Student: The target is a DUF1697 domain-containing protein from a Geodermatophilaceae bacterium: MTSVTDVSQLVAFLRAINVGGHNVRMEHLRSLISGYGLSGVETFIASGNVIVDGGRRSPADVESLLEMRLAADLGYPVGTFVRTPAELAAVVAAQPFSAAPGRYYVTFLKDAPSADVAARLLMMRSAADDFAFVGRELHWLVREGFQTGITDAQMVRLAPSPCTSRNISTVRKLAAKYPA

The starting design is a 71-residue minibinder: MNIFEYAAERFRKLGLSAEPPKEEKDIAAIQIEKDGNEMLVPLDKDASKEEADAEVDKQKKVFERYLKALQ

Computed backbone of the complex, before any changes:
């Protein structure tokens, strides 16, 4: 990392990339994004994790730019969730389920949800499924030895929307590769 | 004082802003806040004070790790 004035790397988590018939080559995605006036464009695996140098733009401005331009170029809405390296480091530092074996997902939100909205999903906690809301992220653990008791339809209805999810291993790798 | 207000007061004694749920429900969350960052702490309305104390201590540690990394 160079000086603070030279560093503006951001990680953008894109929804609907290479899922549900929405196939996108990573070299094409990088080419599109480079054309939006963002430099240092990298991708991390094929699930729509994009790294950019935001320059003087705020993280929110980069998020809006990407959502607008990718929708136009790809032909469908691409929910975009931008985080700074410090924010990813904070997600990893919090990791409320790090001591528990199982499948662990982080769901990135636009905003921290209200307690009332969050309560509906928190009511679904069980021996199998656990949830934690920290900042703008939902942490979801499916404990080892269990199948989730929550259907995809229930998760879509109960989780704050819009959102996008990654398993914790992807988040850890990104935080390590792009440190605060 | 219900268990949510009890837990919120415990968070406040630990130096965090805390808002219990506005209405009493079977399961609700206490909103804690510091330095413009927030976390939601779930609690069963029938939790004992011992269960609430344990949850407060656990979630305070999670939140503090989160906040420290943001600095």
């Amino acid at each position: 990392m160079t000086s603070v004035t030279d560093v503006s790397q951001l990680v953008a988590f894109l929804r609907a990339i290479n899922v549900g018939g929405h196939n996108v080559r990573m070299e094409h995605l990088r080419s599109l994004i480079s054309g939006y006036g963002l430099s240092g464009v990298e991708t991390f695996i094929a699930s729509g994790n994009v790294i950019v140098d935001g320059g003087r733009r705020s993280p929110a401005d980069v998020e809006s730019l990407l959502e607008m331009r990718l929708a136009a170029d790809l032909g469908y809405p691409v929910g975009t969730f931008v985080r700074t390296p410090a924010e990813l480091a904070a997600v990893v530092a919090a990791q409320p389920f790090s001591a528990a074996p199982g499948r662990y997902y982080v769901t990135f939100l636009k905003d921290a949800p209200s307690a009332d909205v969050a309560a509906r999903l928190l009511m679904m906690r069980s021996a199998a499924d656990d949830f934690a809301f920290v900042g703008r992220e939902l942490h979801w653990l499916v404990r080892e030895g269990f199948q989730t008791g929550i259907t995809d339809a229930q998760m879509v209805r109960l989780a704050p929307s819009p959102c996008t999810s990654r398993n914790i291993s992807t988040v850890r790798k990104l935080a390590a590769k792009y440190p605060a | 004082m219900n268990i949510f207000e009890y837990a919120a007061e415990r968070f406040r004694k630990l130096g965090l802003s805390a808002e219990p749920p506005k209405e009493e429900k079977d399961i609700a969350a206490i909103q804690i806040e510091k330095d413009g960052n927030e976390m939601l702490v779930p609690l069963d309305k029938d939790a004992s004070k011992e269960e609430a104390d344990a949850e407060v201590d656990k979630q305070k540690k999670v939140f503090e790790r989160y906040l420290k990394a943001l600095q």

How does it sit?

Tutor: All structures and binding effects here are computed, not measured. The binder's third strand pairs with the target, E38 and L40 making backbone hydrogen bonds to target G135 and F133. Binder M39 touches target V134, and binder P42 meets target L122 and R125. The binder's second helix lays V62, R65, Y66, A69 and L70 along an alanine-rich target helix.

Student: What's the verdict on binder swaps Y66F and A69K together?

Tutor: Unfavourable, with much weaker predicted binding. Y66 lay against target A90, A94, V134 and G135, and A69 against target A89 and A90. The variant cannot be placed reliably. Losing the hydroxyl or crowding in a lysine could be responsible.

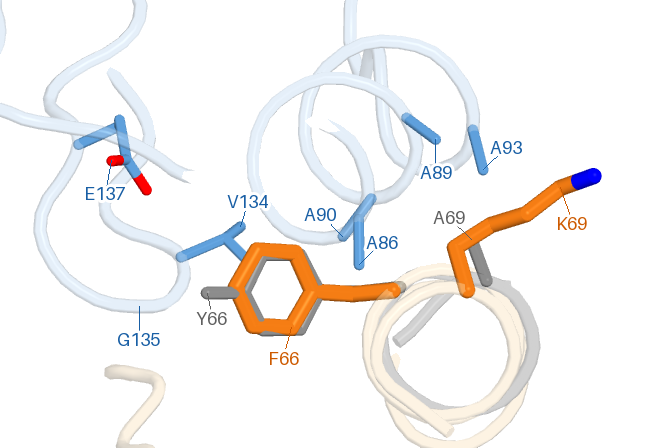
Y66F and A69K, with old side chains gray, new ones orange and target residues blue, including A89, A90 and V134. In every panel, a dashed line is a polar contact in that particular model; the text counts only contacts that most of the models share.

Student: Does binding survive K61E intact?

Tutor: Yes, it is predicted to be about the same. Neither side chain at this helix position keeps contact with the target, which probably explains why reversing the charge matters little. The starting design remains the baseline.

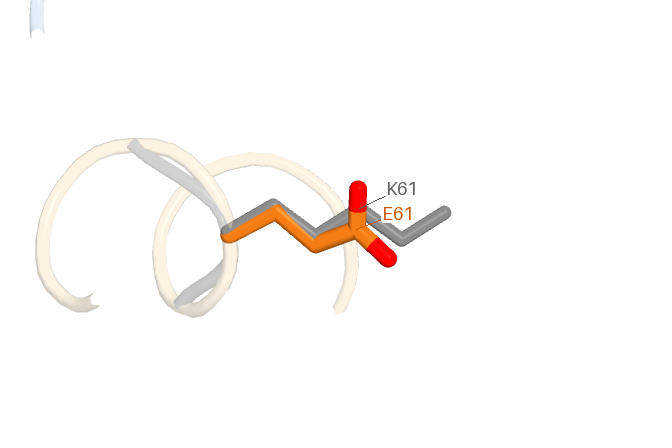
K61E, with no target residue close enough to draw.

Student: If L70N went into the binder, would the complex be more or less stable?

Tutor: Less stable, in the model. Both side chains reach target E87 and A90, but polar asparagine probably covers that alanine less favourably than leucine.

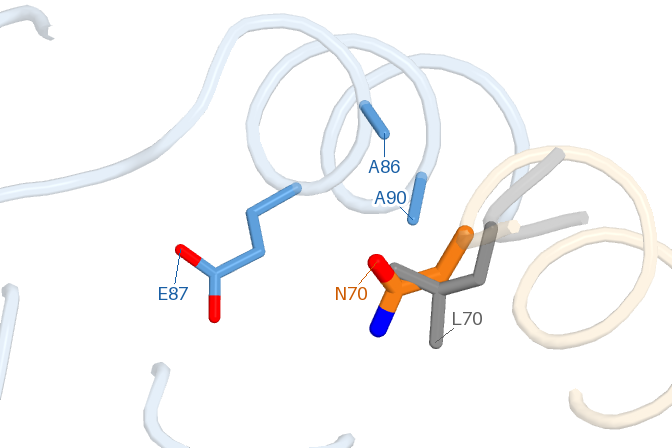
L70N beside target A86, E87 and A90.

Student: What's the verdict on Y66S with L70M?

Tutor: Unfavourable: predicted binding is far weaker, with no dependable binding position. Methionine keeps position 70 hydrophobic, whereas serine cannot span the target's helix and strand as tyrosine did. That makes Y66S the likelier cause, though it isn't isolated.

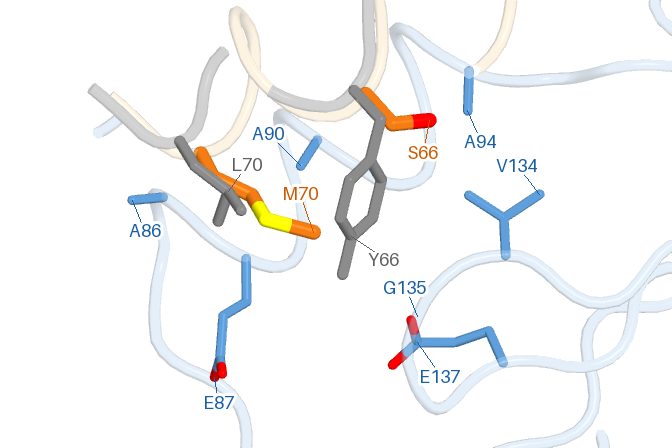
Y66S and L70M laid onto the earlier pose, near target E87, A90, A94 and V134.

Student: Does binding survive V62I with Y66N?

Tutor: No, it is predicted to weaken sharply, and the binder's placement becomes uncertain. Isoleucine adds bulk where V62 met target A94, while asparagine removes the aromatic ring from a largely nonpolar patch. Either could contribute.

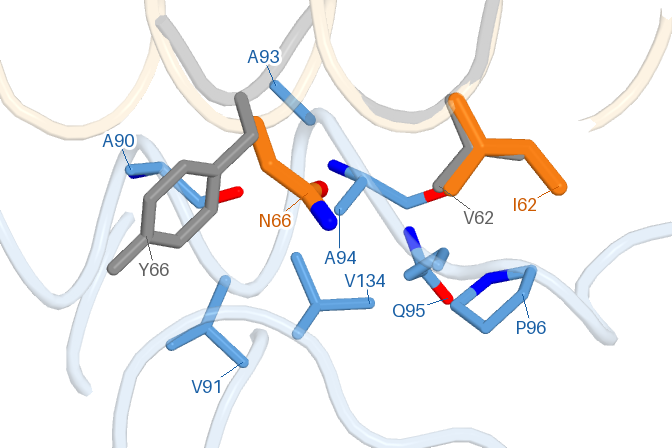
V62I and Y66N laid onto the earlier pose, near target A90, A94, P96 and V134.

Student: With K25G and K58R, would the complex be more or less stable?

Tutor: More stable, by prediction, and this variant becomes the baseline. The binder's loop loses the salt bridge from K25 to target D116. On its helix, where K58 had no lasting contact, R58 hydrogen-bonds to the backbone of target P96. Arginine's reach may outweigh the lost charge pair, although glycine could also help the loop.

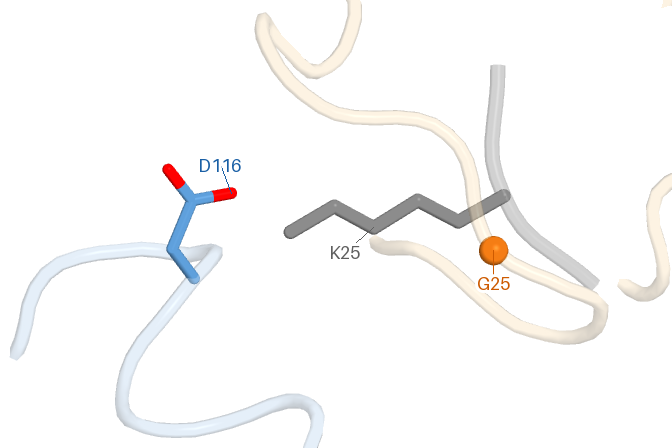
K25G beside target D116.

Student: What's the verdict on P42E?

Tutor: Unfavourable, with a large computed loss of binding. Proline rested against target L122, and with glutamate no trustworthy arrangement emerges. A longer, charged side chain probably fits poorly beside that leucine.

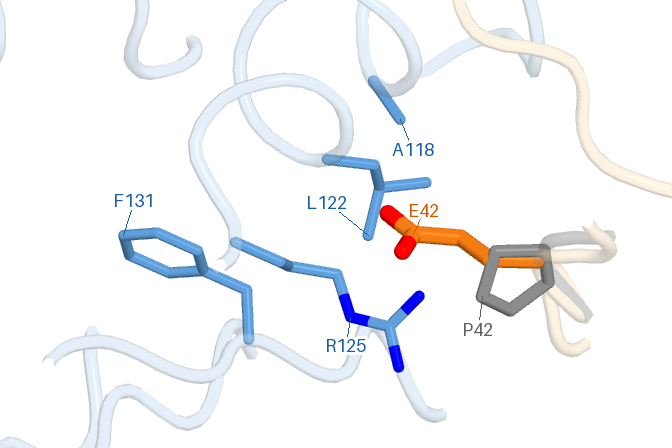
P42E laid onto the earlier pose, near target A118, L122, R125 and F131.

Student: Does binding survive R65M with L70F intact?

Tutor: No, it is expected to weaken. R65 hydrogen-bonded to the backbone of target A93, A94 and Q95, whereas methionine only touches A93. F70 keeps target E87 and A90 and adds A86. The lost hydrogen bonds plausibly outweigh that extra contact.

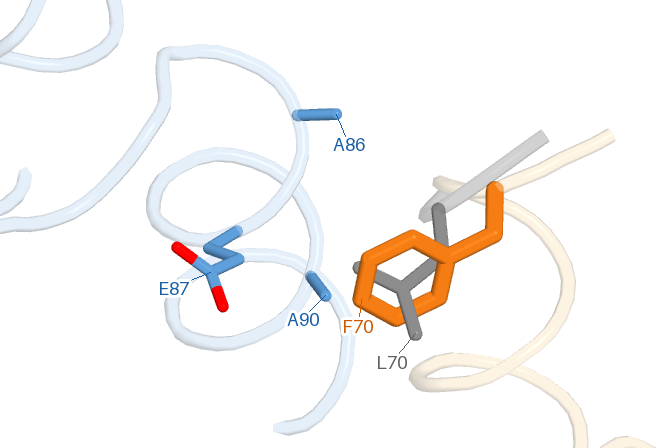
L70F beside target A86, E87 and A90.

Student: Would I27T with R58I make the complex more or less stable?

Tutor: Much less stable, as modelled. On the binder's second strand, I27 touched target M123, and the smaller, polar threonine loses that contact. I58 cannot make arginine's hydrogen bond to target P96, and binder V62 loses its contact with P96 too. The cost may come from both sites.

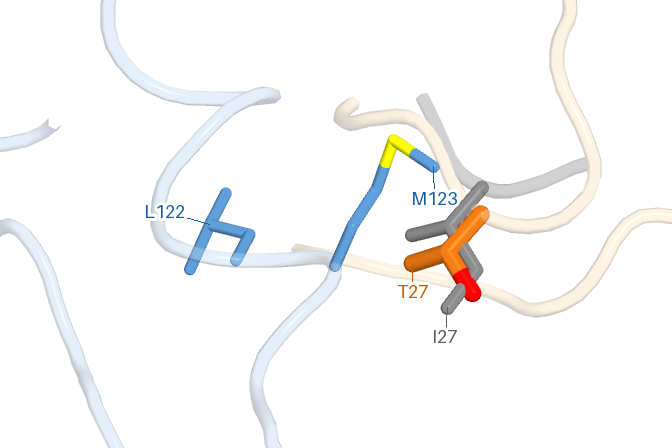
I27T beside target L122 and M123.

Student: What's the verdict on I27V with Y66R?

Tutor: Unfavourable: computed binding is far weaker, and the binder sits differently. Position 27 moves from target M123 to Y105 and W140, while R66 holds no steady contact. A charged arginine may be unsuited to the patch tyrosine covered.

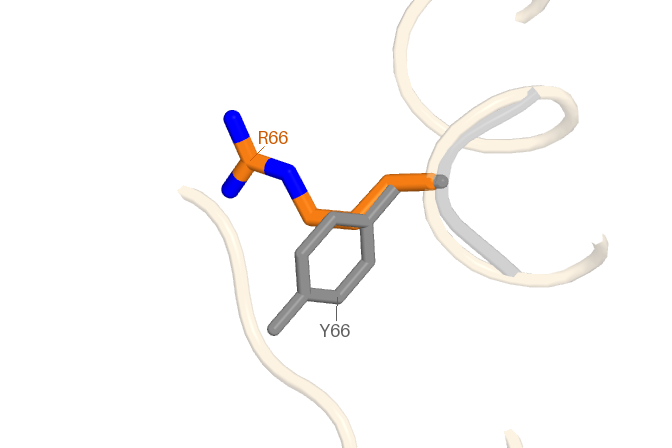
Y66R, with the old binder laid onto the new pose and no target residue close enough to draw.

Student: Does binding survive P42G intact?

Tutor: Yes, and it is predicted to improve, so P42G joins K25G and K58R in the baseline. Glycine only grazes target L122, where proline rested, but binder I27 now reaches L122, and binder L40 picks up target P113 and A118. Removing the ring seems to let these hydrophobic side chains settle closer.

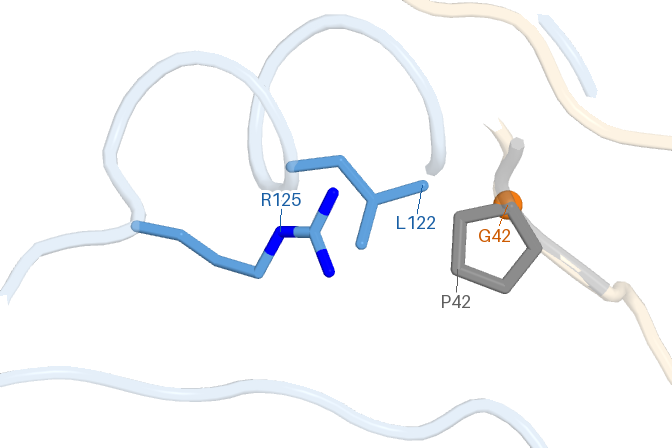
P42G beside target L122 and R125.

Student: If R65V went in, would the complex be more or less stable?

Tutor: Less stable, by prediction. Valine touches target A93 but cannot supply arginine's hydrogen bonds to the backbone of A93, A94 and Q95. Binder V62 also loses target P96. The end of this target helix seems to prefer a long hydrogen-bond donor, consistent with the variant containing R65M.

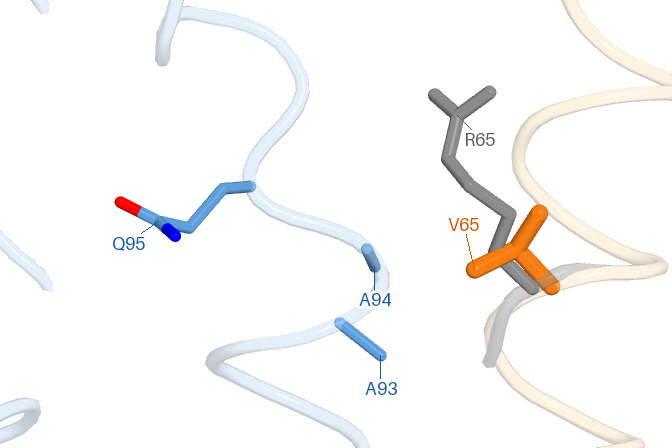
R65V beside target A93, A94 and Q95.

Student: What's the verdict on E38F with L40E?

Tutor: Unfavourable, with far weaker modelled binding. F38 keeps the contact with target A112 and the backbone bond to G135. E40 still touches target A118 and F133, but loses P113, A115 and the backbone bond to F133. Binder R65 also loses its bond to target Q95. The contacts point towards a charge disrupting leucine's nonpolar site, without proving it.

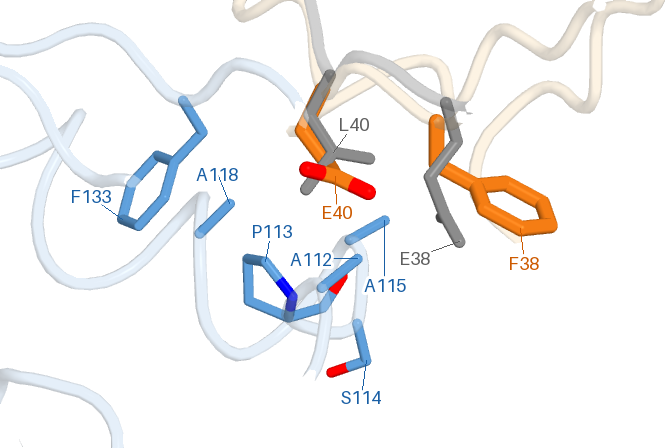
E38F and L40E near target A112, P113, A115, A118 and F133.

Student: Does binding survive Q31L intact?

Tutor: Yes, predicted binding is essentially unchanged, and the baseline stays. Neither residue at this second-strand position steadily meets the target, so the added hydrophobicity presumably has nothing to engage.

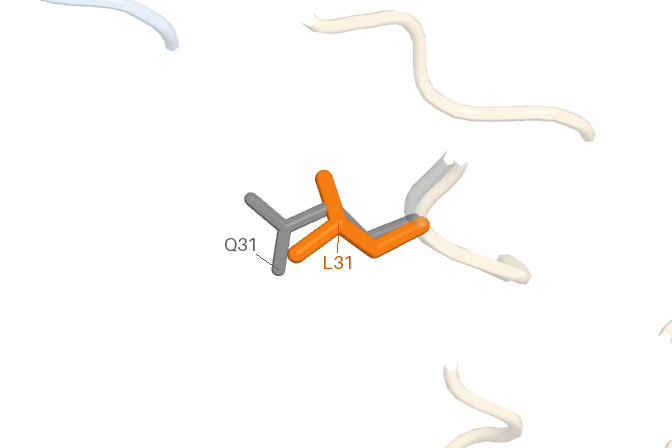
Q31L, with no target residue near enough to draw.

Student: With E38Q and S48T, would the complex be more or less stable?

Tutor: About equally stable in the model, so neither is kept. Q38 preserves glutamate's contacts and adds a hydrogen bond to the backbone of target P113. Meanwhile, binder R65 loses its packing against target A94 and its bond to Q95, perhaps cancelling the gain. Loop position 48 has no lasting contact either way.

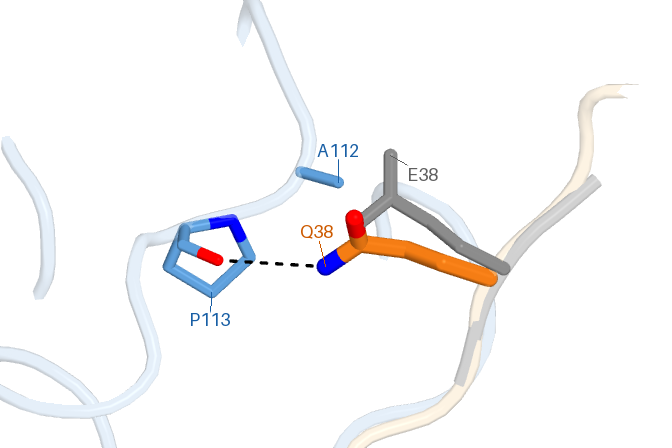
E38Q beside target A112 and P113.

Student: What's the verdict on G42F?

Tutor: Unfavourable: predicted binding falls steeply. Where glycine brushed target L122, phenylalanine engages A118, L122 and F133. However, binder L40 loses target A115 and A118, and binder R65 no longer lies against target A94. The ring probably wins its contacts by displacing better ones.

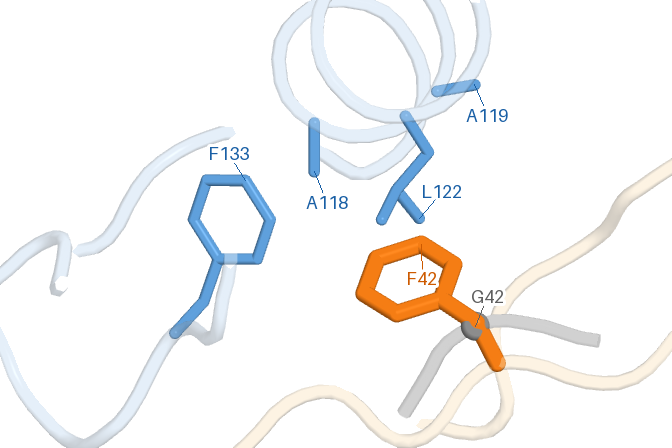
G42F beside target A118, A119, L122 and F133.

Student: Which design comes out best overall?

Tutor: The one carrying K25G, P42G and K58R, predicted to bind far better than the start, with a confidently modelled interface: MNIFEYAAERFRKLGLSAEPPKEEGDIAAIQIEKDGNEMLVGLDKDASKEEADAEVDRQKKVFERYLKALQ

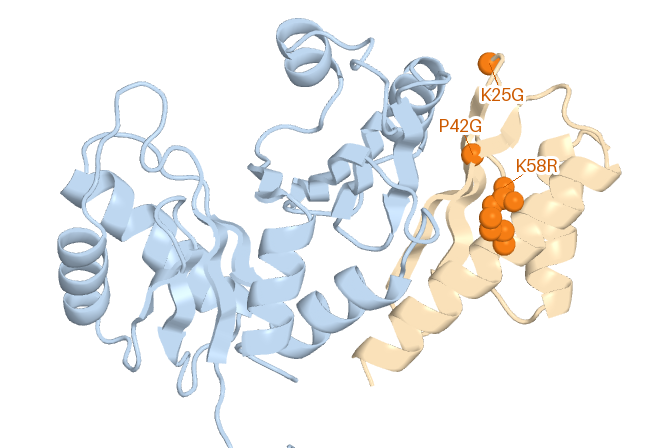
The final complex, with the target pale blue, the binder pale orange and side chains that differ from the start as orange spheres.

Student: So what does this target want from a binder?

Tutor: The predictions favour a paired strand and a closely packed helix. On the strand, keep the backbone bonds from positions 38 and 40 to target G135 and F133. Hydrophobic L40 and nearby I27 appear to suit the target's nonpolar patch around A118, L122 and M123, though neither is swapped alone. Position 42 does best as glycine, so avoid glutamate or a bulky ring there.

On the binder's helix, the predictions favour arginine at 65, and probably at 58, for hydrogen bonds to the target backbone from A93 to P96. Leucine is preferred to asparagine at 70, while V62 and A69 supply compact nonpolar contacts. Keep Y66, since every variant replacing it is predicted to fare far worse, although each carries a second swap. Expect little from changing binder positions 31 or 61, and avoid adding a contact at the expense of those made by L40 or R65.